# Designing a nanobody against NirD

A tryptophan on a β-strand is the most distinctive residue of this site on NirD, the small subunit of nitrite reductase from Aeromonas. The site also includes nonpolar loop residues and several arginines.

Target sequence: MKDDKDGTQLCGQWHRVCELAALPEQAGRSAWLEGRVLALFRLGEHVYALDGVDPLAGVAVLGRGLVGDAGGEPVVASPLYKQRYALMDGRCLDDPALSVACWPVRLEGSEVWVQLG

Starting nanobody: QVQLVESGGGLVQAGGSLRLSCAASGFTKLPLLTNWFRRAPGKEREFVAAISYEDGATFYTDSVQGRFTISRDHAKNTVSLQMNSLRPEDTAVYYCAADLLESRLWTDYWGQGTRVTVSA

Computed backbone of the complex, before any changes:
């Protein structure tokens, strides 16, 4: 097996996205980071990052979804098709064949950072 | 300044057609999506149609699928909604909305709306 010069991790690099204050509480907002549309969701002291693209529609609307709770688990419902995606891992609660990418988020002071990879 | 101005609303009989237009000005960056929403009397605003700026993909709420067509004219910087086979339940104020990138966040801008009334 040969070494790759960029055969490192899917964890990728950390990127500063925005101030925490720019994210609405209990709601989402779309972000552009390194050529991707992300959906950021702020719930209290936690911020979650999902792919912004609704996989059924192929359109970046997930950041406009309704944030809610399913049995204690935070979710977002797609504004087009109402499928619910778990904010912690991106799985679809309504169709096990569907999921969206989920990325780690870190708060550094008042700044929101996302690890792409 | 960013502005979205809708036009083309009016009174029409059921089964008729209208074409709405959304003229955009003041954009310094391209939108991600341009959308049409509507608000019927006494109801919440609901999604109607969307068009993706990059690839022109279109999406519609179920109740208008096959009757409404969203399109974009890059040269005129307008987005249109062709509404055919109109029904009384399509009566609403129709709003144009666009997502614009400001720094690393997308911000929604809304027009003032144009009224559509479909008589039985």
């Amino acid at each position: 097996m040969k070494d790759d010069k960029d055969g490192t991790q899917l964890c990728g690099q950390w990127h500063r996205v925005c101030e925490l204050a720019a994210l609405p509480e209990q709601a989402g907002r779309s972000a552009w980071l390194e050529g991707r549309v992300l959906a950021l969701f702020r719930l209290g002291e936690h911020v979650y990052a999902l792919d912004g693209v609704d996989p059924l529609a192929g359109v970046a609307v997930l950041g406009r979804g309704l944030v809610g709770d399913a049995g204690g688990e935070p979710v977002v419902a797609s504004p087009l098709y109402k499928q619910r995606y778990a904010l912690m891992d991106g799985r679809c609660l309504d169709d096990p064949a569907l999921s969206v990418a989920c990325w780690p988020v870190r708060l550094e002071g008042s700044e929101v950072w996302v690890q792409l990879g | 300044q960013v502005q979205l101005v809708e036009s083309g609303g009016g009174l029409v009989q059921a089964g008729g057609s209208l074409r709405l237009s959304c003229a955009a000005s003041g954009f310094t960056k391209l939108p991600l999506l341009t959308n049409w929403f509507r608000r019927a009397p006494g109801k919440e605003r609901e999604f109607v149609a969307a068009i993706s700026y990059e690839d022109g993909a279109t999406f519609y709420t179920d109740s208008v699928q096959g009757r409404f067509t969203i399109s974009r004219d890059h040269a005129k910087n307008t987005v249109s909604l062709q509404m055919n086979s109109l029904r009384p339940e399509d009566t609403a104020v129709y709003y144009c909305a666009a997502d614009l990138l400001e720094s690393r966040l997308w911000t929604d801008y809304w027009g003032q709306g144009t009224r559509v009334t479909v008589s039985a």

All structures and mutation effects are inferred from computer predictions of the complex, not measured. Numbering is sequential along each chain rather than by an antibody scheme.

At the start, the binder's third binding loop, CDR3, runs along the target strand from R29 to L33, with binder residues 104 and 106 hydrogen-bonded to it backbone to backbone. The binder's D99 and D108 form salt bridges with target R64, while CDR1, CDR2 and the framework touch target loops. Each variant is made from, and compared with, the best design so far, called the parent.

## 1. What do L32I and L105N do together?

Predicted affinity decreases. In the parent, binder L32 touches target A60, and binder L105 rests against target C18, R29 and A31. The variant has no reliable pose. A polar asparagine may suit that largely nonpolar contact poorly, but either mutation could be responsible.

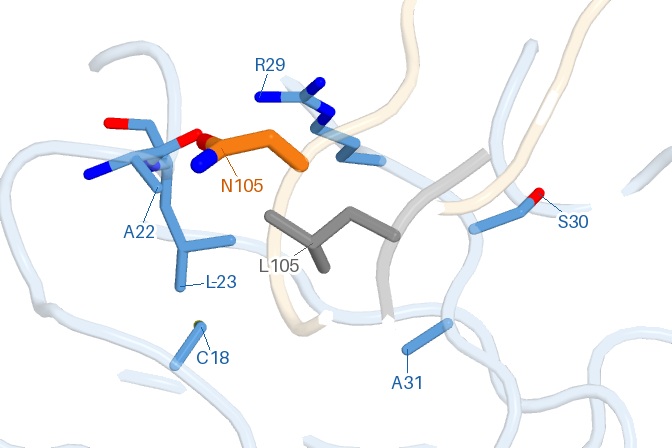
L105N laid onto the parent's pose near target C18, R29 and A31, with the old side chain gray, the new one orange and target residues blue. The close-ups each come from a single predicted structure, whose polar contacts are dashed; the text goes by what most predictions agree on, which may be fewer bonds.

## 2. What happens with R104A?

Predicted binding is reduced. Binder R104 hydrogen-bonds to the backbone of target R16 and lies against target V17 and L33. With alanine, the nanobody cannot be placed confidently, plausibly because a methyl group offers neither the reach nor the polar tip.

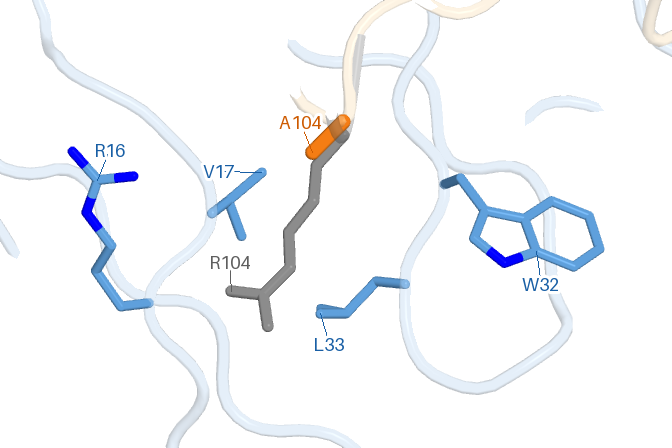
R104A beside target R16, V17, W32 and L33.

## 3. How do L105F and W106Y fare?

Predicted binding is essentially unchanged, and the parent stays. Binder F105 keeps the leucine's contacts and adds target L23, while binder Y106 keeps the tryptophan's hold on target S30, A31 and W32 and adds V37. Elsewhere, a hydrogen bond to target Y81 appears and those from binder N35 and T107 vanish, so gains and losses may cancel.

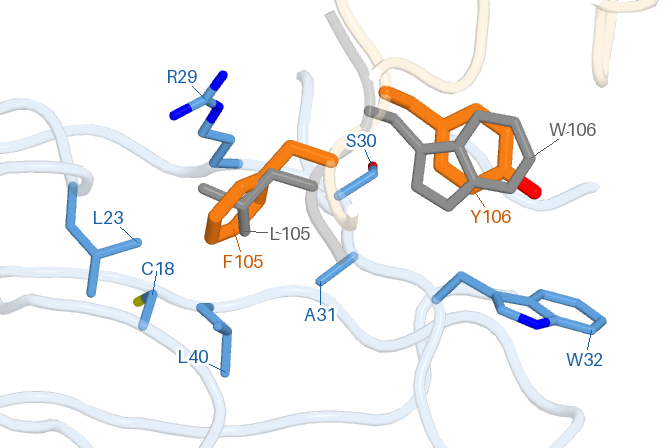
L105F and W106Y with target C18, L23 and R29 through W32.

## 4. What follows from L32D and D108N?

Predicted affinity falls. One mutation puts a charge where binder L32 met target A60, and the other removes the charge that paired binder D108 with target R64. Either could be costly, and the pose is too uncertain to show what replaces those contacts.

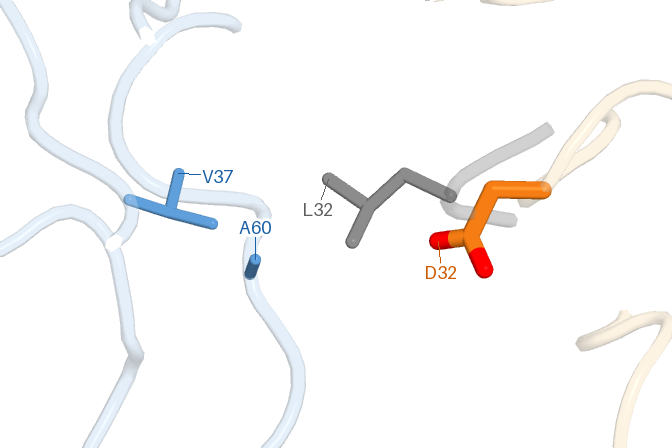
L32D near target V37 and A60.

## 5. What does R104W do?

It reduces predicted binding, and no dependable pose emerges. Tryptophan is large but rigid, so it probably cannot copy the way arginine stretches over target V17 and L33 to the backbone of R16.

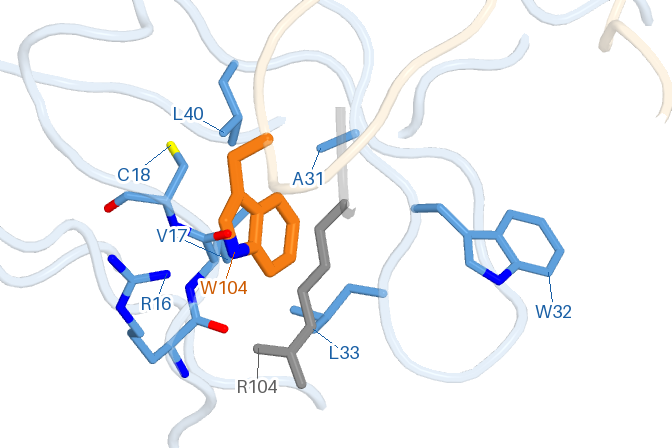
R104W laid onto the parent's pose near target R16, V17, W32 and L33.

## 6. What is the effect of W106F?

Predicted affinity rises, and this variant becomes the parent. Binder F106 retains the backbone pairing with target S30 and the packing on S30, A31 and W32. It also reaches target V37, and its backbone hydrogen-bonds to R29. Further off, binder D62 engages target Y81, while binder N35 loses its bond to target R64. The smaller ring may settle more easily against the strand.

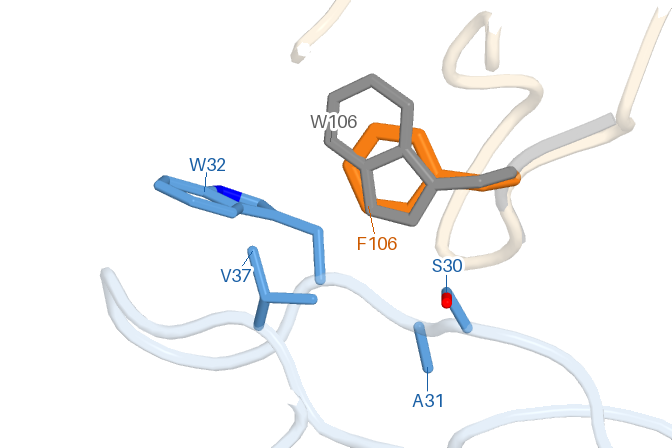
W106F with target S30, A31, W32 and V37.

## 7. What comes of L105H and D108W?

Predicted affinity falls sharply, leaving no trustworthy pose. Histidine brings polarity to the leucine's place against target C18, R29 and A31, and tryptophan cannot make the aspartate's salt bridge with target R64. Their separate costs are unknown.

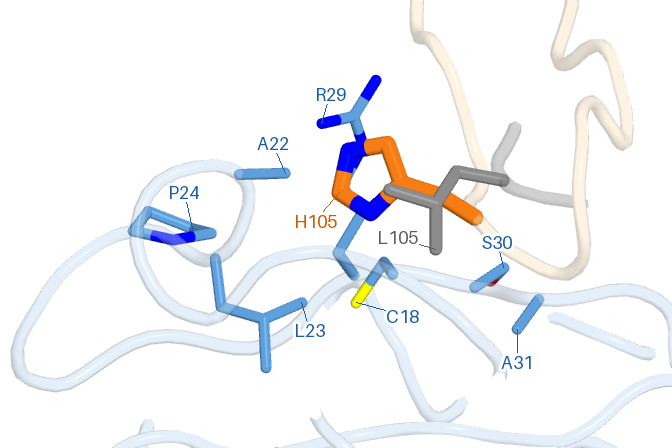
L105H laid onto the parent's pose near target C18, A22, L23, R29 and A31.

## 8. How does R104K compare with the parent?

Predicted binding is about the same, so the parent is retained. Binder K104 keeps the hydrogen bonds to the backbones of target R16 and W32 and still touches V17, though no longer target L33. A long, flexible, positive side chain seems to be what lysine and arginine usefully share.

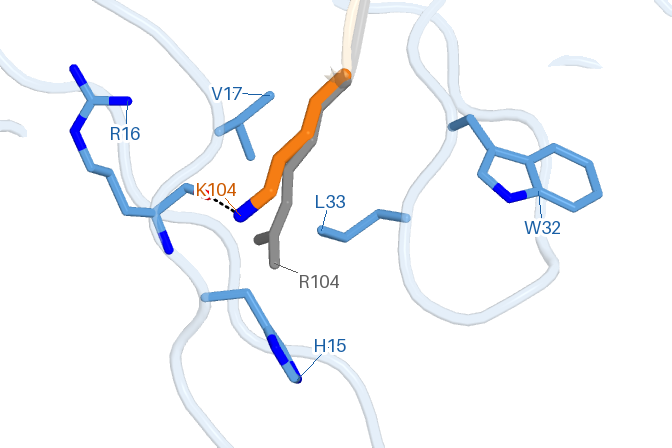
R104K beside target R16, V17, W32 and L33.

## 9. What happens with F106T?

Predicted affinity decreases. Binder T106 preserves the backbone hydrogen bonds and adds another bond to target S30, but gives up packing on target A31, W32 and V37. Binder L32 now touches target W32. These additions apparently cannot replace the ring's nonpolar surface.

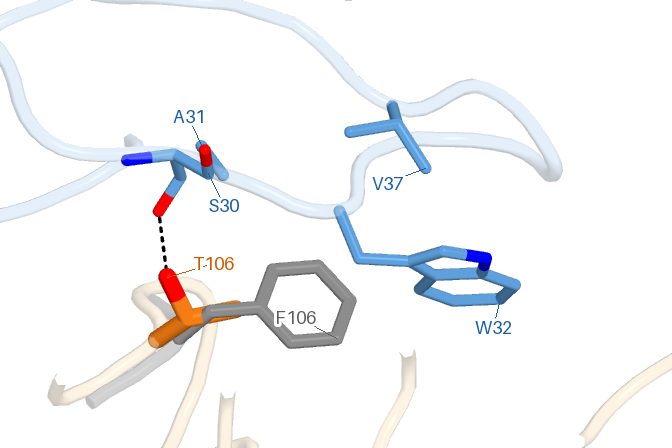
F106T with target S30, A31, W32 and V37.

## 10. What do D99E, S103D, R104K and T107F do together?

Predicted binding is improved, and all four mutations pass into the new parent. Binder D99 had only grazed target R64 in the previous parent, whereas the longer E99 packs against it and forms a salt bridge. Binder F107 trades threonine's hydrogen bond to target R29 for packing on that residue. Binder K104 keeps the arginine's contacts, and position 103 has no lasting contact before or after.

Elsewhere, the binder gains packing on target A22, A60 and L80, while its D62 lets go of target Y81. The mutations at 99 and 107 are plausible contributors, but neither is tested alone.

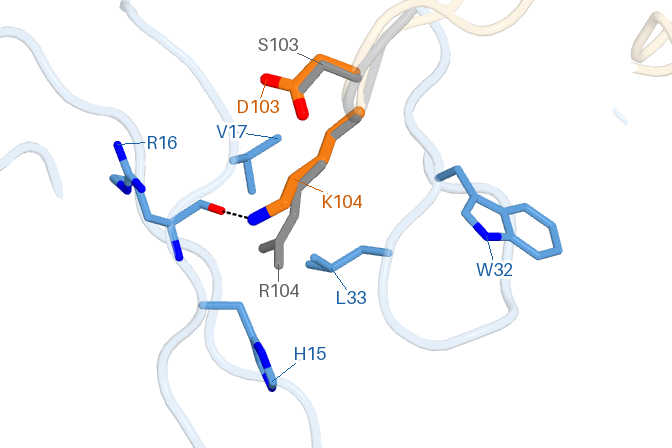
R104K and S103D with target R16, V17, W32 and L33.

## 11. How do L30N and L33R fare?

Predicted affinity holds roughly steady, and neither mutation is kept. Binder position 30 has no stable contact in either form. Binder R33 exchanges leucine's packing on target V59 for a hydrogen bond to the backbone of target A60, while binder L32 loses its contact with A60. The new arginine also sits near target R64, where repulsion may offset the added bond.

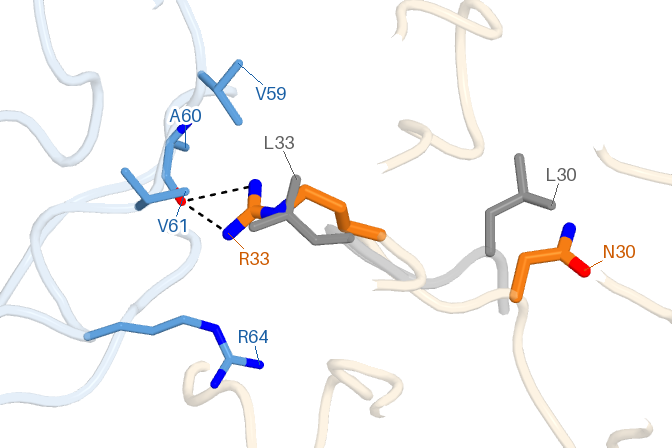
L33R and L30N with target V59, A60, V61 and R64.

## 12. What follows from L32W and K104A?

Predicted binding is reduced. Binder L32 lay against target V37 and A60, but the bulkier tryptophan finds no steady partner. Binder A104 still pairs with the backbone of target W32 and touches V17, yet loses target R16 and L33. That echoes variant 2, although both mutations may contribute here.

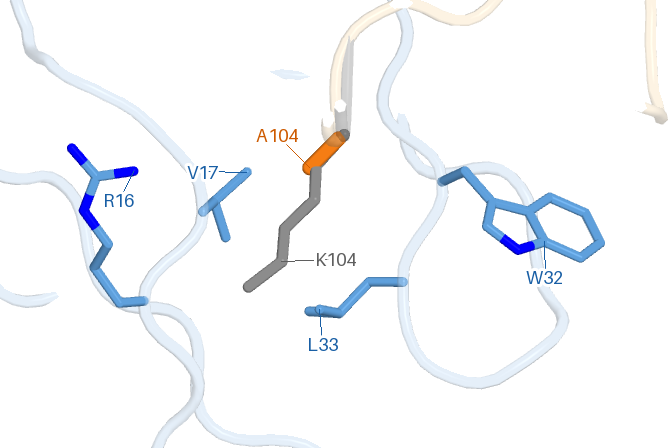
K104A beside target R16, V17, W32 and L33.

## 13. What is the effect of L32I and F107W?

The pair lowers predicted affinity. Binder I32 loses the leucine's contacts with target V37 and A60, suggesting that side-chain shape matters here. Binder W107 rests on target R29 as phenylalanine did, but binder L105 loses touch with target A22 and L23. The loss cannot be assigned to one mutation.

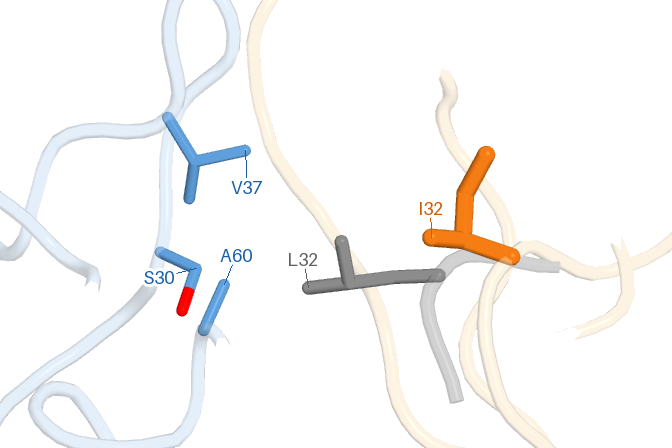
L32I with target S30, V37 and A60.

## 14. What comes of K104Q and F106Q?

Predicted binding is greatly reduced, and the pose becomes uncertain. The binder loses both the positive side chain that reached target R16 and the ring that covered target S30, A31 and W32. Neutral, polar glutamine is probably a poor substitute at one or both positions.

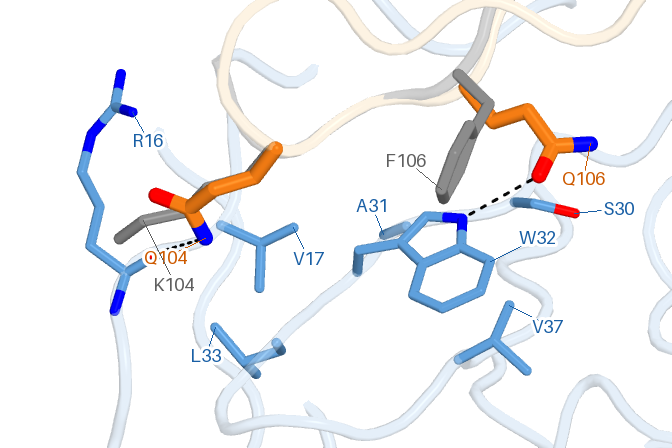
K104Q and F106Q with target R16, V17 and S30 through L33.

## 15. What do T34M and Y53W do?

Predicted affinity increases, making this variant the parent. Neither binder position, 34 in CDR1 or 53 in CDR2, touches the target consistently before or after. The contacts do not explain the gain.

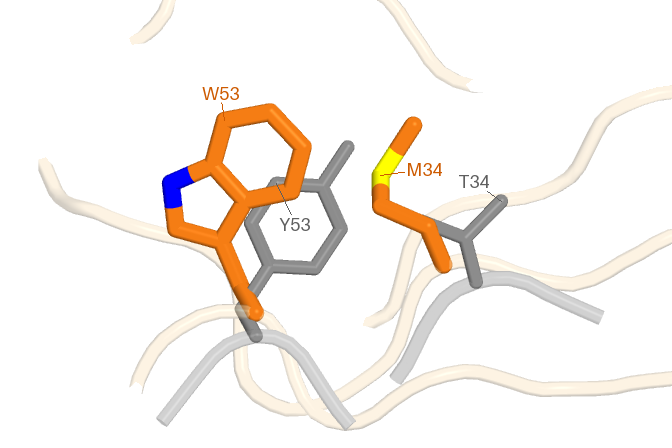
T34M and Y53W, with no target residue close enough to be drawn.

## 16. What happens with L105Y and F106V?

Predicted affinity falls steeply, and the variant cannot be reliably positioned. Binder L105 had nestled among target C18, A22, L23, R29 and A31, where tyrosine's hydroxyl may be unwelcome. Valine at binder position 106 resembles threonine in shape and may likewise leave target A31 and W32 uncovered. Neither effect is isolated.

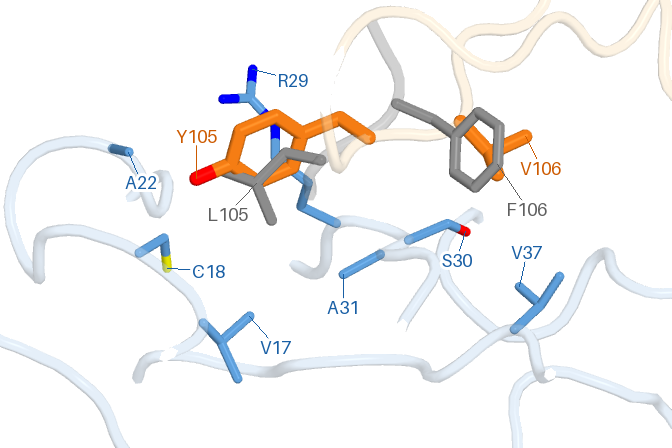
L105Y and F106V with target C18, A22, R29, S30 and A31.

## 17. How do P31I and E54R fare?

Predicted binding is improved, and the variant takes over as parent. Binder position 31 remains without a stable contact. Binder R54 just brushes target W32, where the glutamate had no steady partner, and binder L30 now packs on that same tryptophan. Replacing proline may let CDR1 shift, but the credit cannot be divided between the mutations.

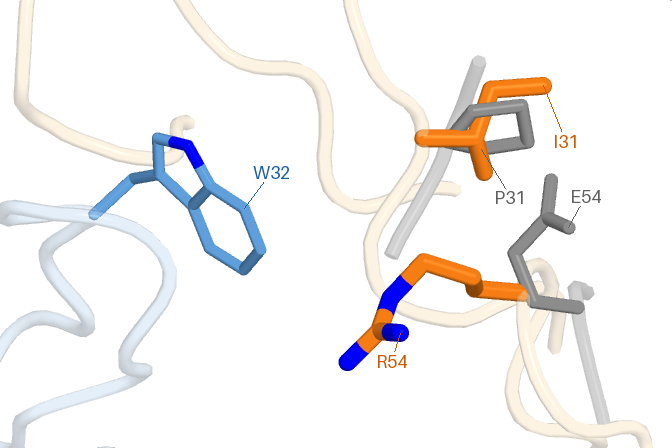
E54R and P31I with target W32.

## 18. What do L30Y and F106Q do together?

There is a large decrease in predicted affinity. Binder Y30 loses the leucine's packing on target W32. Binder Q106 keeps its contacts with target S30 and hydrogen-bonds to W32, but no longer packs on A31 or W32. Among other shifts, binder L32 leaves target V37 and A60 for W32, and binder D108 regains its salt bridge with target R64. As in variant 9, new polar contacts seem not to repay lost packing, though either mutation may contribute.

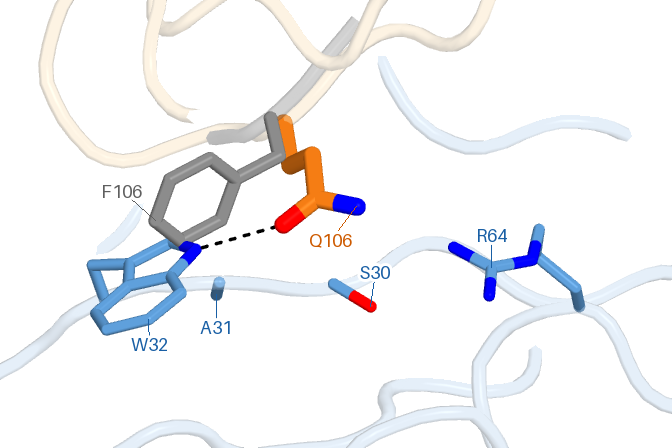
F106Q with target S30, A31, W32 and R64.

## The resulting design

Variant 17 is the best overall, with much higher predicted affinity than the start and a confidently modelled interface. It carries P31I, T34M, Y53W, E54R, D99E, S103D, R104K, W106F and T107F.

Final sequence: QVQLVESGGGLVQAGGSLRLSCAASGFTKLILLMNWFRRAPGKEREFVAAISWRDGATFYTDSVQGRFTISRDHAKNTVSLQMNSLRPEDTAVYYCAAELLEDKLFFDYWGQGTRVTVSA

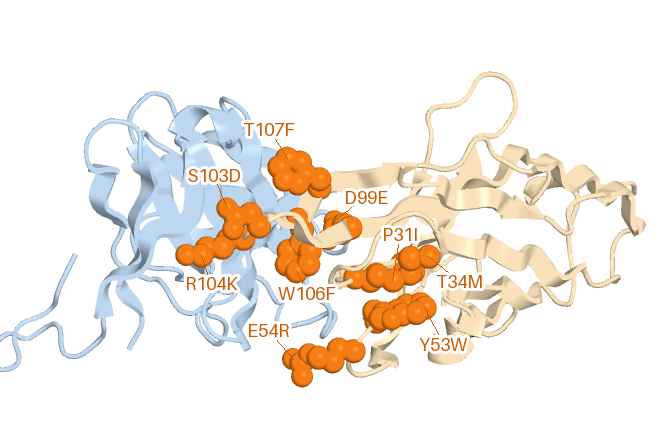
The whole final complex, with the target pale blue, the binder pale orange and side chains that differ from the start as orange spheres.

## What NirD wants from a binder

The predictions favor a CDR3 whose backbone pairs with target S30 and W32. The clearest evidence, from single mutations, concerns binder positions 104 and 106. Position 104 calls for lysine or arginine to cross target V17 and reach the backbone of R16. Position 106 calls for an aromatic ring against target A31 and W32, with phenylalanine the best of those tried.

Combined mutations give more tentative guidance. The favored binder has leucine at 105 against target C18, A22 and L23, glutamate at 99 paired with target R64, and phenylalanine at 107 on target R29. In CDR1, its L30 meets target W32 and its L32 meets target V37 and A60. Binder F47 and F59 cover target loop residues, including L80, and binder N35 hydrogen-bonds to target R64, but no alternatives are tested at these positions.

The predictions argue against alanine or tryptophan at binder position 104 and against trading the ring at 106 for a polar side chain. Less certainly, they disfavor polar groups at 105 and replacing the binder's L32 or D108.